# A nanobody against a Rhodanobacter DUF1653 protein

We began with a nanobody, a single antibody domain, modelled against the strands and loops of a DUF1653 domain-containing protein from Rhodanobacter.

The target sequence, possibly one domain of the protein, was: MQPTAGIYRHYKGQRYRVLGTAHHSETMEPLVVYQALYGDHGLWVRPAAMFSETIELDGEPIARFALEQAEPDPAEPGPTGLASNDPHA

The starting nanobody was: QLQLVESGGGLVQAGGSLRLSCTASGRVLVNGWFRQGPGKEREFVALIIVSSGSTYYADSVKGRFTISRDNAKNTLYLQMNSLKSEDTAVYYCAAIKSSSKDEGAKAYWGKGTRVTVSS

Predicted structure:
Amino acid sequence: MQPTAGIYRHYKGQRYRVLGTAHHSETMEPLVVYQALYGDHGLWVRPAAMFSETIELDGEPIARFALEQAEPDPAEPGPTGLASNDPHA
Amino acid sequence: QLQLVESGGGLVQAGGSLRLSCTASGRVLVNGWFRQGPGKEREFVALIIVSSGSTYYADSVKGRFTISRDNAKNTLYLQMNSLKSEDTAVYYCAAIKSSSKDEGAKAYWGKGTRVTVSS
């Protein structure tokens, strides 16, 4: 399962941007590639299942990372989207 | 630990081109470029997934910048064409190790290479 690209809120309040997906080189498990939108704006990966999991807070199930705003893929493989004039392929 | 060494930055006129390089000391799963301009937060520029070759670009650089890798040399490149003054920044190489098994594995960063685009 691969999370939608966009801006997510972690249950502790910080925001992250999902940029794309990768696979673990040995297990082939899908990984989410995402960037923190605070602090050093670091780049992370996490298993897609763990990124999408539900946690319990005060007896209530909530998403660990809740989608706030879906985005078109903010990075696009070539050829780049409509109106693109990218010849780099 | 993973070490990253960038090179290729410099002063260039608007409309010009530069090519950045970044060599990693170990195997890499995700490799990318980020930048921090004057008075701005570090922003995503481009990344490549090493195993699949899939690439992703920020909207602000699509059509002008190309990310690539020489896997035999473990070296990441960023070809920057049609440079604008807004591209002035310190450019950072980022990499996530290919064998990471930790939840929430975080990228290693180079020290950065400065790009200045003059009009």
């Amino acid at each position: 399962m691969q999370p939608t690209a966009g801006i997510y809120r972690h249950y502790k309040g910080q925001r992250y941007r999902v940029l794309g997906t990768a696979h673990h080189s040995e297990t082939m498990e899908p990984l989410v590639v995402y960037q923190a939108l605070y602090g050093d704006h670091g780049l992370w990966v996490r298993p897609a299942a763990m990124f999408s999991e539900t946690i319990e807070l005060d007896g209530e199930p909530i998403a660990r990372f809740a989608l706030e705003q879906a985005e078109p893929d903010p990075a696009e493989p070539g050829p780049t989207g409509l109106a693109s004039n990218d010849p780099h392929a | 630990q993973l070490q990253l060494v960038e090179s290729g930055g410099g002063l260039v006129q608007a409309g010009g081109s530069l090519r950045l390089s970044c060599t990693a000391s170990g195997r890499v799963l995700v490799n990318g470029w980020f930048r921090q301009g004057p008075g701005k937060e570090r922003e995503f520029v481009a990344l490549i997934i090493v195993s699949s070759g899939s690439t992703y670009y920020a909207d602000s650089v699509k059509g002008r910048f190309t990310i690539s890798r020489d896997n035999a040399k473990n070296t990441l490149y960023l070809q920057m064409n049609s440079l604008k003054s807004e591209d002035t920044a310190v450019y950072y190489c980022a990499a996530i190790k290919s064998s990471s098994k930790d939840e929430g594995a975080k990228a290693y960063w180079g020290k950065g290479t400065r790009v200045t685009v003059s009009s």

Residues were numbered sequentially along each chain, with no antibody numbering scheme. Nothing was measured in a lab: the structures were predictions, and each effect was judged by computation.

The binder's long third loop lay along a target strand, with binder A105 and A107 making backbone hydrogen bonds to target V45 and L43. Nearby, binder E103 and K106 formed salt bridges with target R46 and D40. Binder V30, F34, F44, L47 and I49 covered a largely nonpolar surface that included target L19, A22, V33 and L43. Each trial made a substitution in the working design, meaning the best design up to that point.

## Around the target's V33, D40 and W44

The first trial was K106I. The binder's lysine had paired with target D40 and rested against target W44. Where K106I was made, predicted affinity fell steeply. The variant had no reliable placement on the target, so its contacts were unknown. Isoleucine cannot form a salt bridge, which was one plausible cost.

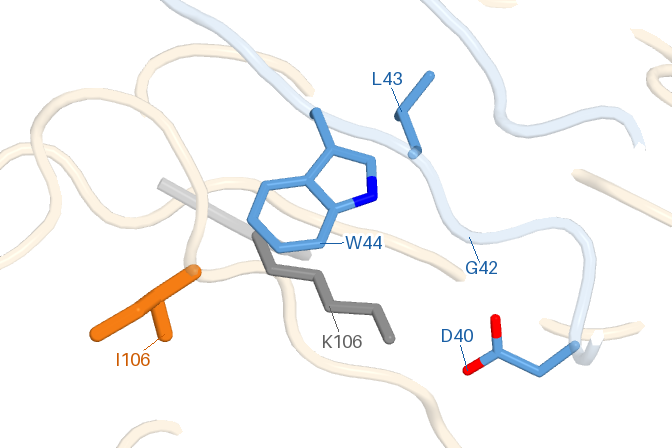
K106I is overlaid on the earlier pose near target D40, L43 and W44, with the old side chain gray, the new one orange and the target's residues blue. Throughout, dashed lines are the polar contacts of just the one model drawn; the description keeps to bonds found in a majority of the models.

Next came I96L, at a binder residue that touched target L43, W44 and V45. The I96L variant looked, in the prediction, like a worse binder than the working design. Its position on the target was uncertain. Leucine has the same size as isoleucine but branches farther from the backbone, so the fit here may have depended on shape.

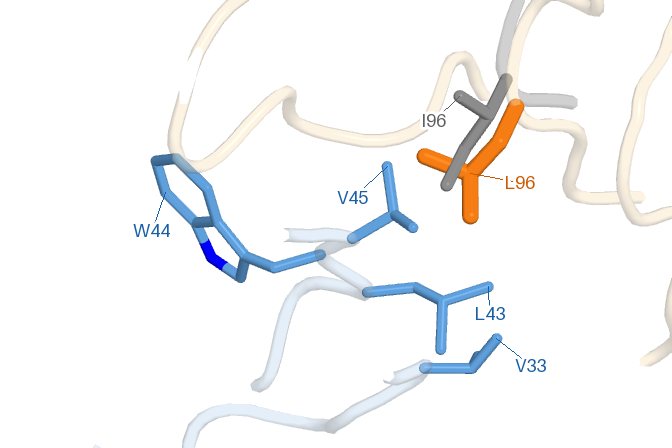
I96L is shown with target V33, L43, W44 and V45.

K106Y returned to the binder lysine beside target D40 and W44. With K106Y, the binder was predicted to hold the target far less tightly. Again, no dependable arrangement emerged. A tyrosine ring can in principle stack on tryptophan, but it apparently offered no substitute for a flexible, positively charged side chain.

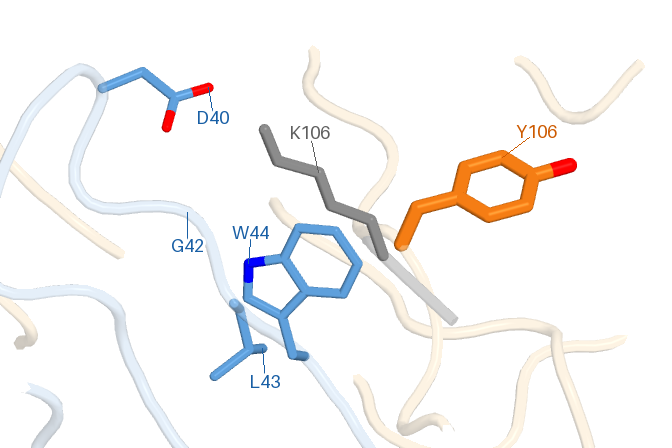
K106Y is overlaid on the earlier pose near target D40, L43 and W44.

V30D put a carboxylate where the binder's valine had leaned on target V33. Carrying V30D, the binder was severely impaired in computed binding relative to the working design. The complex could not be modelled with confidence. Burying a charge against a nonpolar surface means stripping away its water with little in return, and that was the likely trouble.

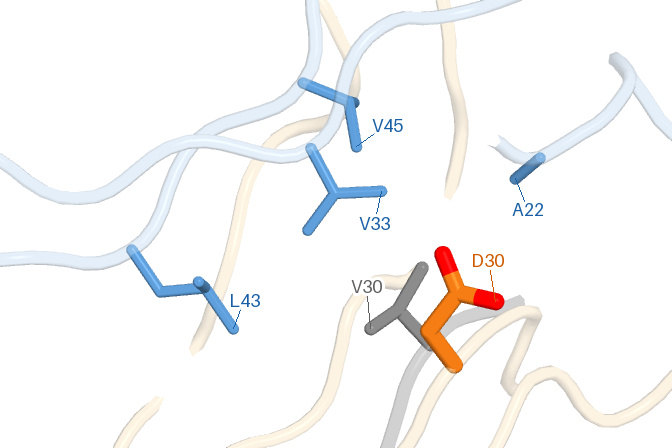
V30D is overlaid on the earlier pose near target A22, V33, L43 and V45.

K106E reversed the charge of the binder residue that paired with target D40 and lay on W44. Predicted binding, given K106E, dropped. The glutamate still lay against W44, but its negative charge now sat close to that of D40. An attraction had presumably become a repulsion.

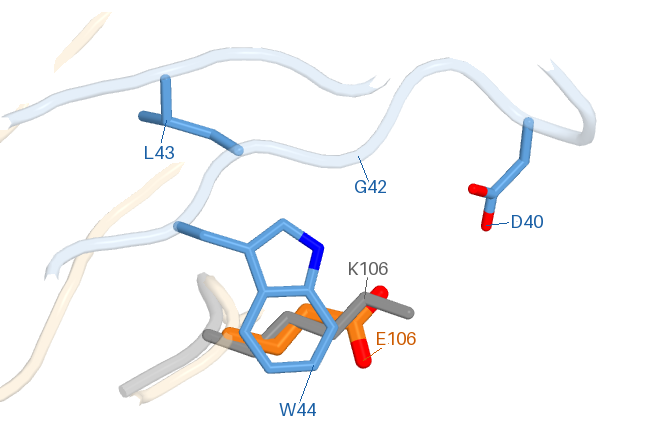
K106E is shown with target D40, G42, L43 and W44.

K106Q offered the same target pair, D40 and W44, a neutral amide. Where K106Q was made, modelled affinity declined. Glutamine kept the contact with W44 and lacked the salt bridge. This suggested that losing the attraction was costly even when no like charge took its place.

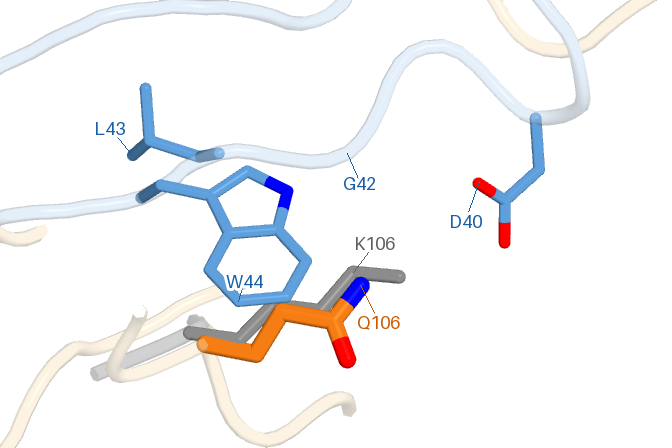
K106Q is shown with target D40, G42, L43 and W44.

K106T tried a short polar side chain in place of the lysine's reach across target W44 to D40. The K106T variant was predicted to be a worse binder than the working design. Threonine touched W44 and made a hydrogen bond to the backbone of target L43, which seemingly did not repay the lost salt bridge. The starting sequence remained the working design.

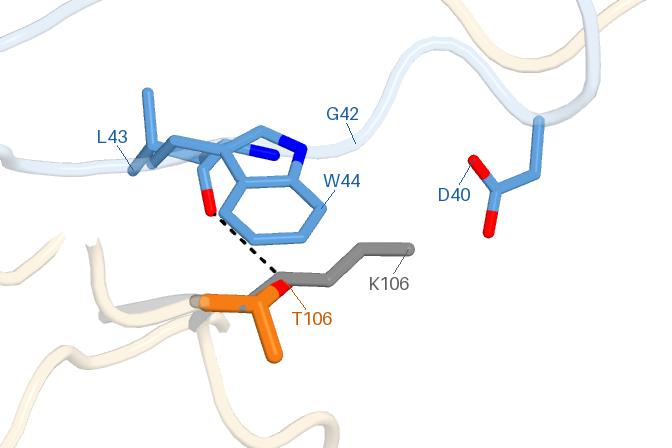
K106T is shown with target D40, G42, L43 and W44.

## The target's tail and the rim of the interface

Y56I replaced a binder tyrosine that rested on target G20 and on A75, in the target's C-terminal tail. With Y56I, the modelled binder appeared to hold the target about as tightly, and the substitution was not kept. The binder shifted, bringing the isoleucine against target L19, P74 and A75, while binder S51 gained a hydrogen bond to the backbone of target H23. One set of contacts seemed to have been traded for another of similar worth.

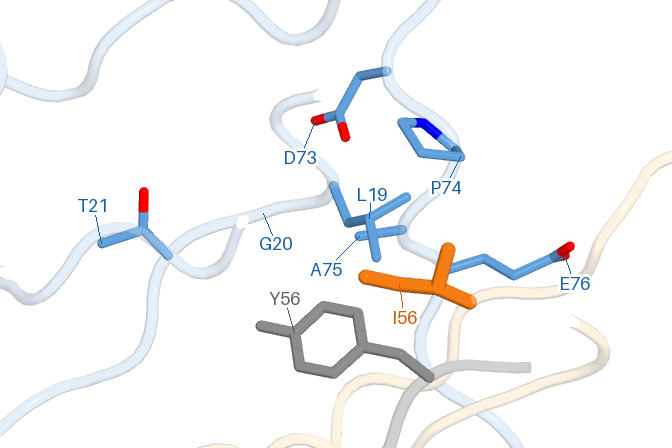
Y56I is shown with target L19, G20, P74 and A75.

A94L enlarged a binder residue that had no consistent contact with the target. Carrying A94L, the binder was greatly impaired in predicted binding. No trustworthy pose was found, and the contacts did not explain the loss. The position lay at the base of the third loop, near target L43, where a larger side chain might have crowded its neighbours.

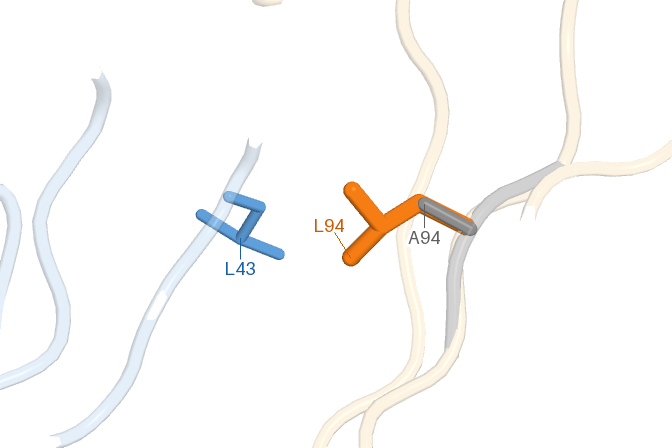
A94L is overlaid on the earlier pose near target L43.

T55H changed a binder threonine that only grazed target E76. Computed binding, given T55H, stayed about level, and the threonine was retained. The histidine settled against target P77, a contact that apparently added little.

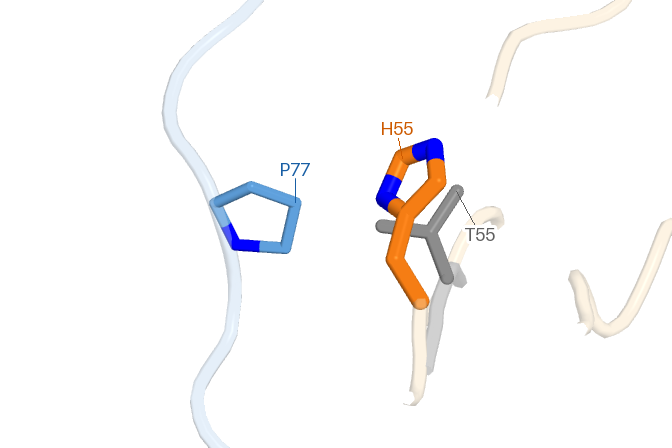
T55H is shown with target P77.

## The binder's third loop, by target S25 and R46

S98D altered a binder serine in faint contact with target S25. Where S98D was made, expected affinity was essentially preserved, so the working design stood. The aspartate formed hydrogen bonds to both the backbone and the side chain of S25. Elsewhere, binder T55 gained one to the backbone of target E76, and the backbone of binder S99 gained one to target H24. These bonds may have done little more than replace bonds to water.

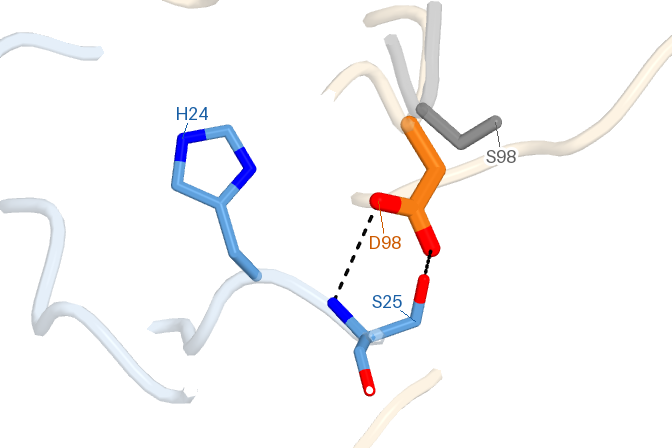
S98D is shown with target H24 and S25.

E103Y replaced the binder glutamate that formed a salt bridge with target R46 and touched M50. The E103Y variant looked like a better binder in the prediction, and it became the working design. The tyrosine lay against target P47 and M50. Farther away, binder Y56 gained a hydrogen bond to the backbone of target T21, binder Y57 paired backbone to backbone with target P74, and binder K62 came against that proline too. The ring probably suited the nonpolar proline and methionine well enough to outweigh the lost salt bridge, though the distant contacts may have contributed.

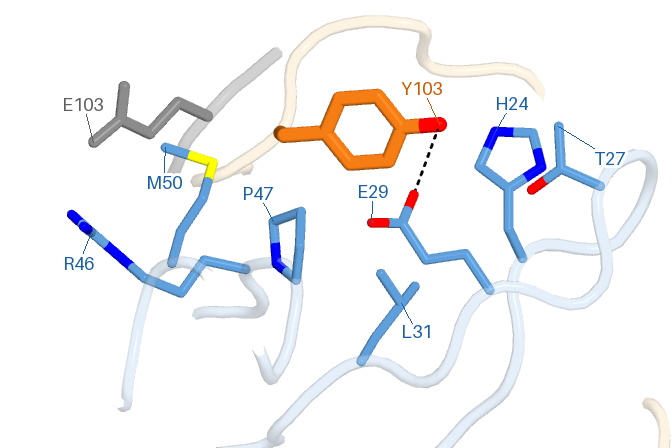
E103Y is shown with target residues including R46, P47 and M50.

On that background, A105V added bulk to a binder residue whose backbone was hydrogen bonded to that of target V45. With A105V, the binder was predicted to bind less tightly, and the alanine stayed. The backbone bond survived, and the backbone of binder S100 regained a hydrogen bond to target H24, so the contacts did not account for the decline. Perhaps a branched side chain sat less comfortably within the loop.

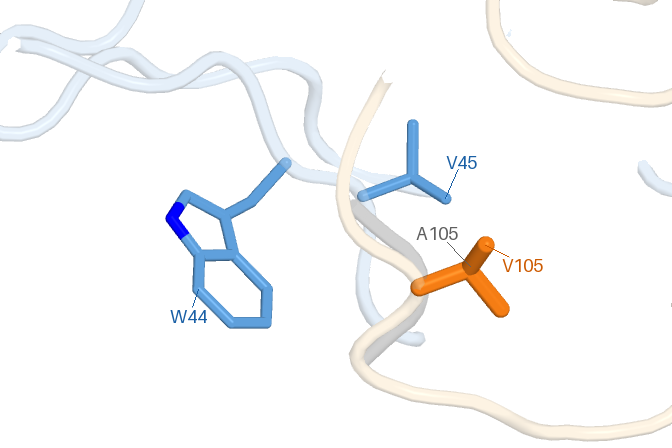
A105V is shown with target W44 and V45.

G104M gave a side chain to the neighbouring binder glycine, which in the working design also shared a backbone hydrogen bond with target V45. Carrying G104M, the binder was improved in modelled binding, and the substitution was kept alongside E103Y. The methionine no longer made that bond and instead lay against target R46. Arginine has a hydrocarbon stretch below its charged tip, and covering it with a flexible nonpolar side chain plausibly supplied the gain.

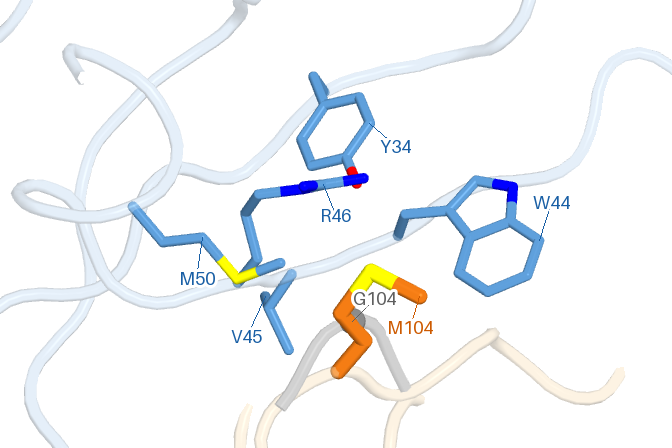
G104M is shown with target Y34, W44, V45, R46 and M50.

## Opposite the target's E76 and V33

T55K revisited binder T55, whose backbone by now was hydrogen bonded to that of target E76. Predicted binding, given T55K, rose, and the lysine joined the working design. It kept the backbone bond and also packed against E76. The added contact probably helped, perhaps with some attraction between opposite charges, although no salt bridge appeared. Histidine had made little difference here, but on an earlier background, so the two trials were not directly comparable.

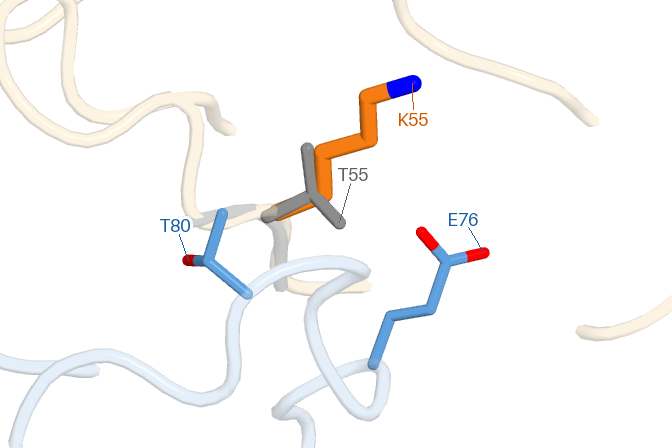
T55K is shown with target E76 and T80.

V30W placed a large aromatic ring where the binder's valine met target V33. Where V30W was made, computed affinity plunged, and the valine stayed. The variant could not be placed reliably. Taken with V30D, this suggested a snug nonpolar site that tolerated neither a carboxylate nor much extra bulk.

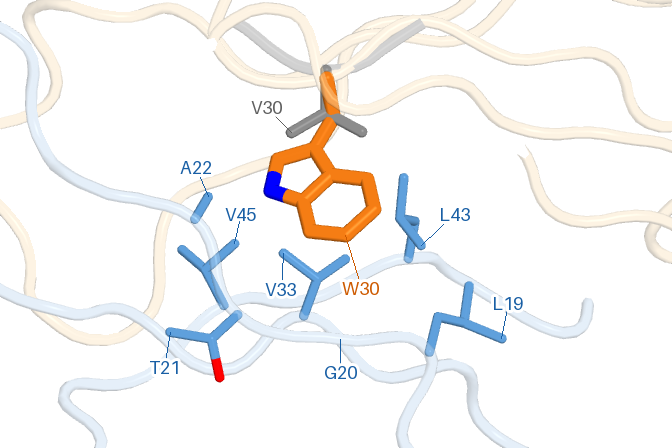
V30W is overlaid on the earlier pose near target L19, A22, V33, L43 and V45.

## The interface as a whole

The best design overall was T55K+E103Y+G104M. It was predicted to bind far better than the starting nanobody, and its interface was modelled with confidence.

Its sequence was: QLQLVESGGGLVQAGGSLRLSCTASGRVLVNGWFRQGPGKEREFVALIIVSSGSKYYADSVKGRFTISRDNAKNTLYLQMNSLKSEDTAVYYCAAIKSSSKDYMAKAYWGKGTRVTVSS

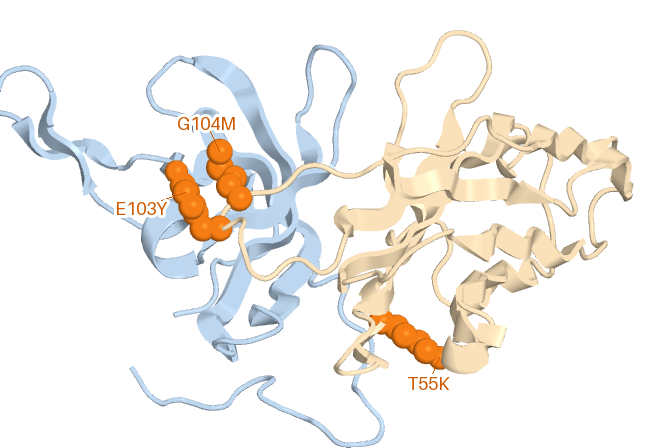
The whole final complex is shown with the target pale blue, the binder pale orange and the side chains of T55K+E103Y+G104M as orange spheres.

So what did this target want from a binder? Along the target strand from L43 to V45, the predictions favored backbone pairing through binder A105 and A107, with alanine preferred to valine at 105 and isoleucine to leucine at 96. They favored lysine at binder position 106, lying on target W44 and reaching D40, and a small nonpolar residue at binder position 30, against target V33. Binder F34, F44 and L47 covered target L19 in the final model, though their importance went untested.

Around that centre, the predictions favored side chains that added packing: tyrosine at binder 103 against target P47 and M50, methionine at binder 104 against target W44 and R46, and lysine at binder 55 along target E76. Extra hydrogen bonds near target S25 brought no evident benefit. The predictions argued against a negative charge or a large ring at binder 30, against added bulk at 94 or 105, and against giving up the positive charge at 106, above all for a hydrophobic or aromatic side chain.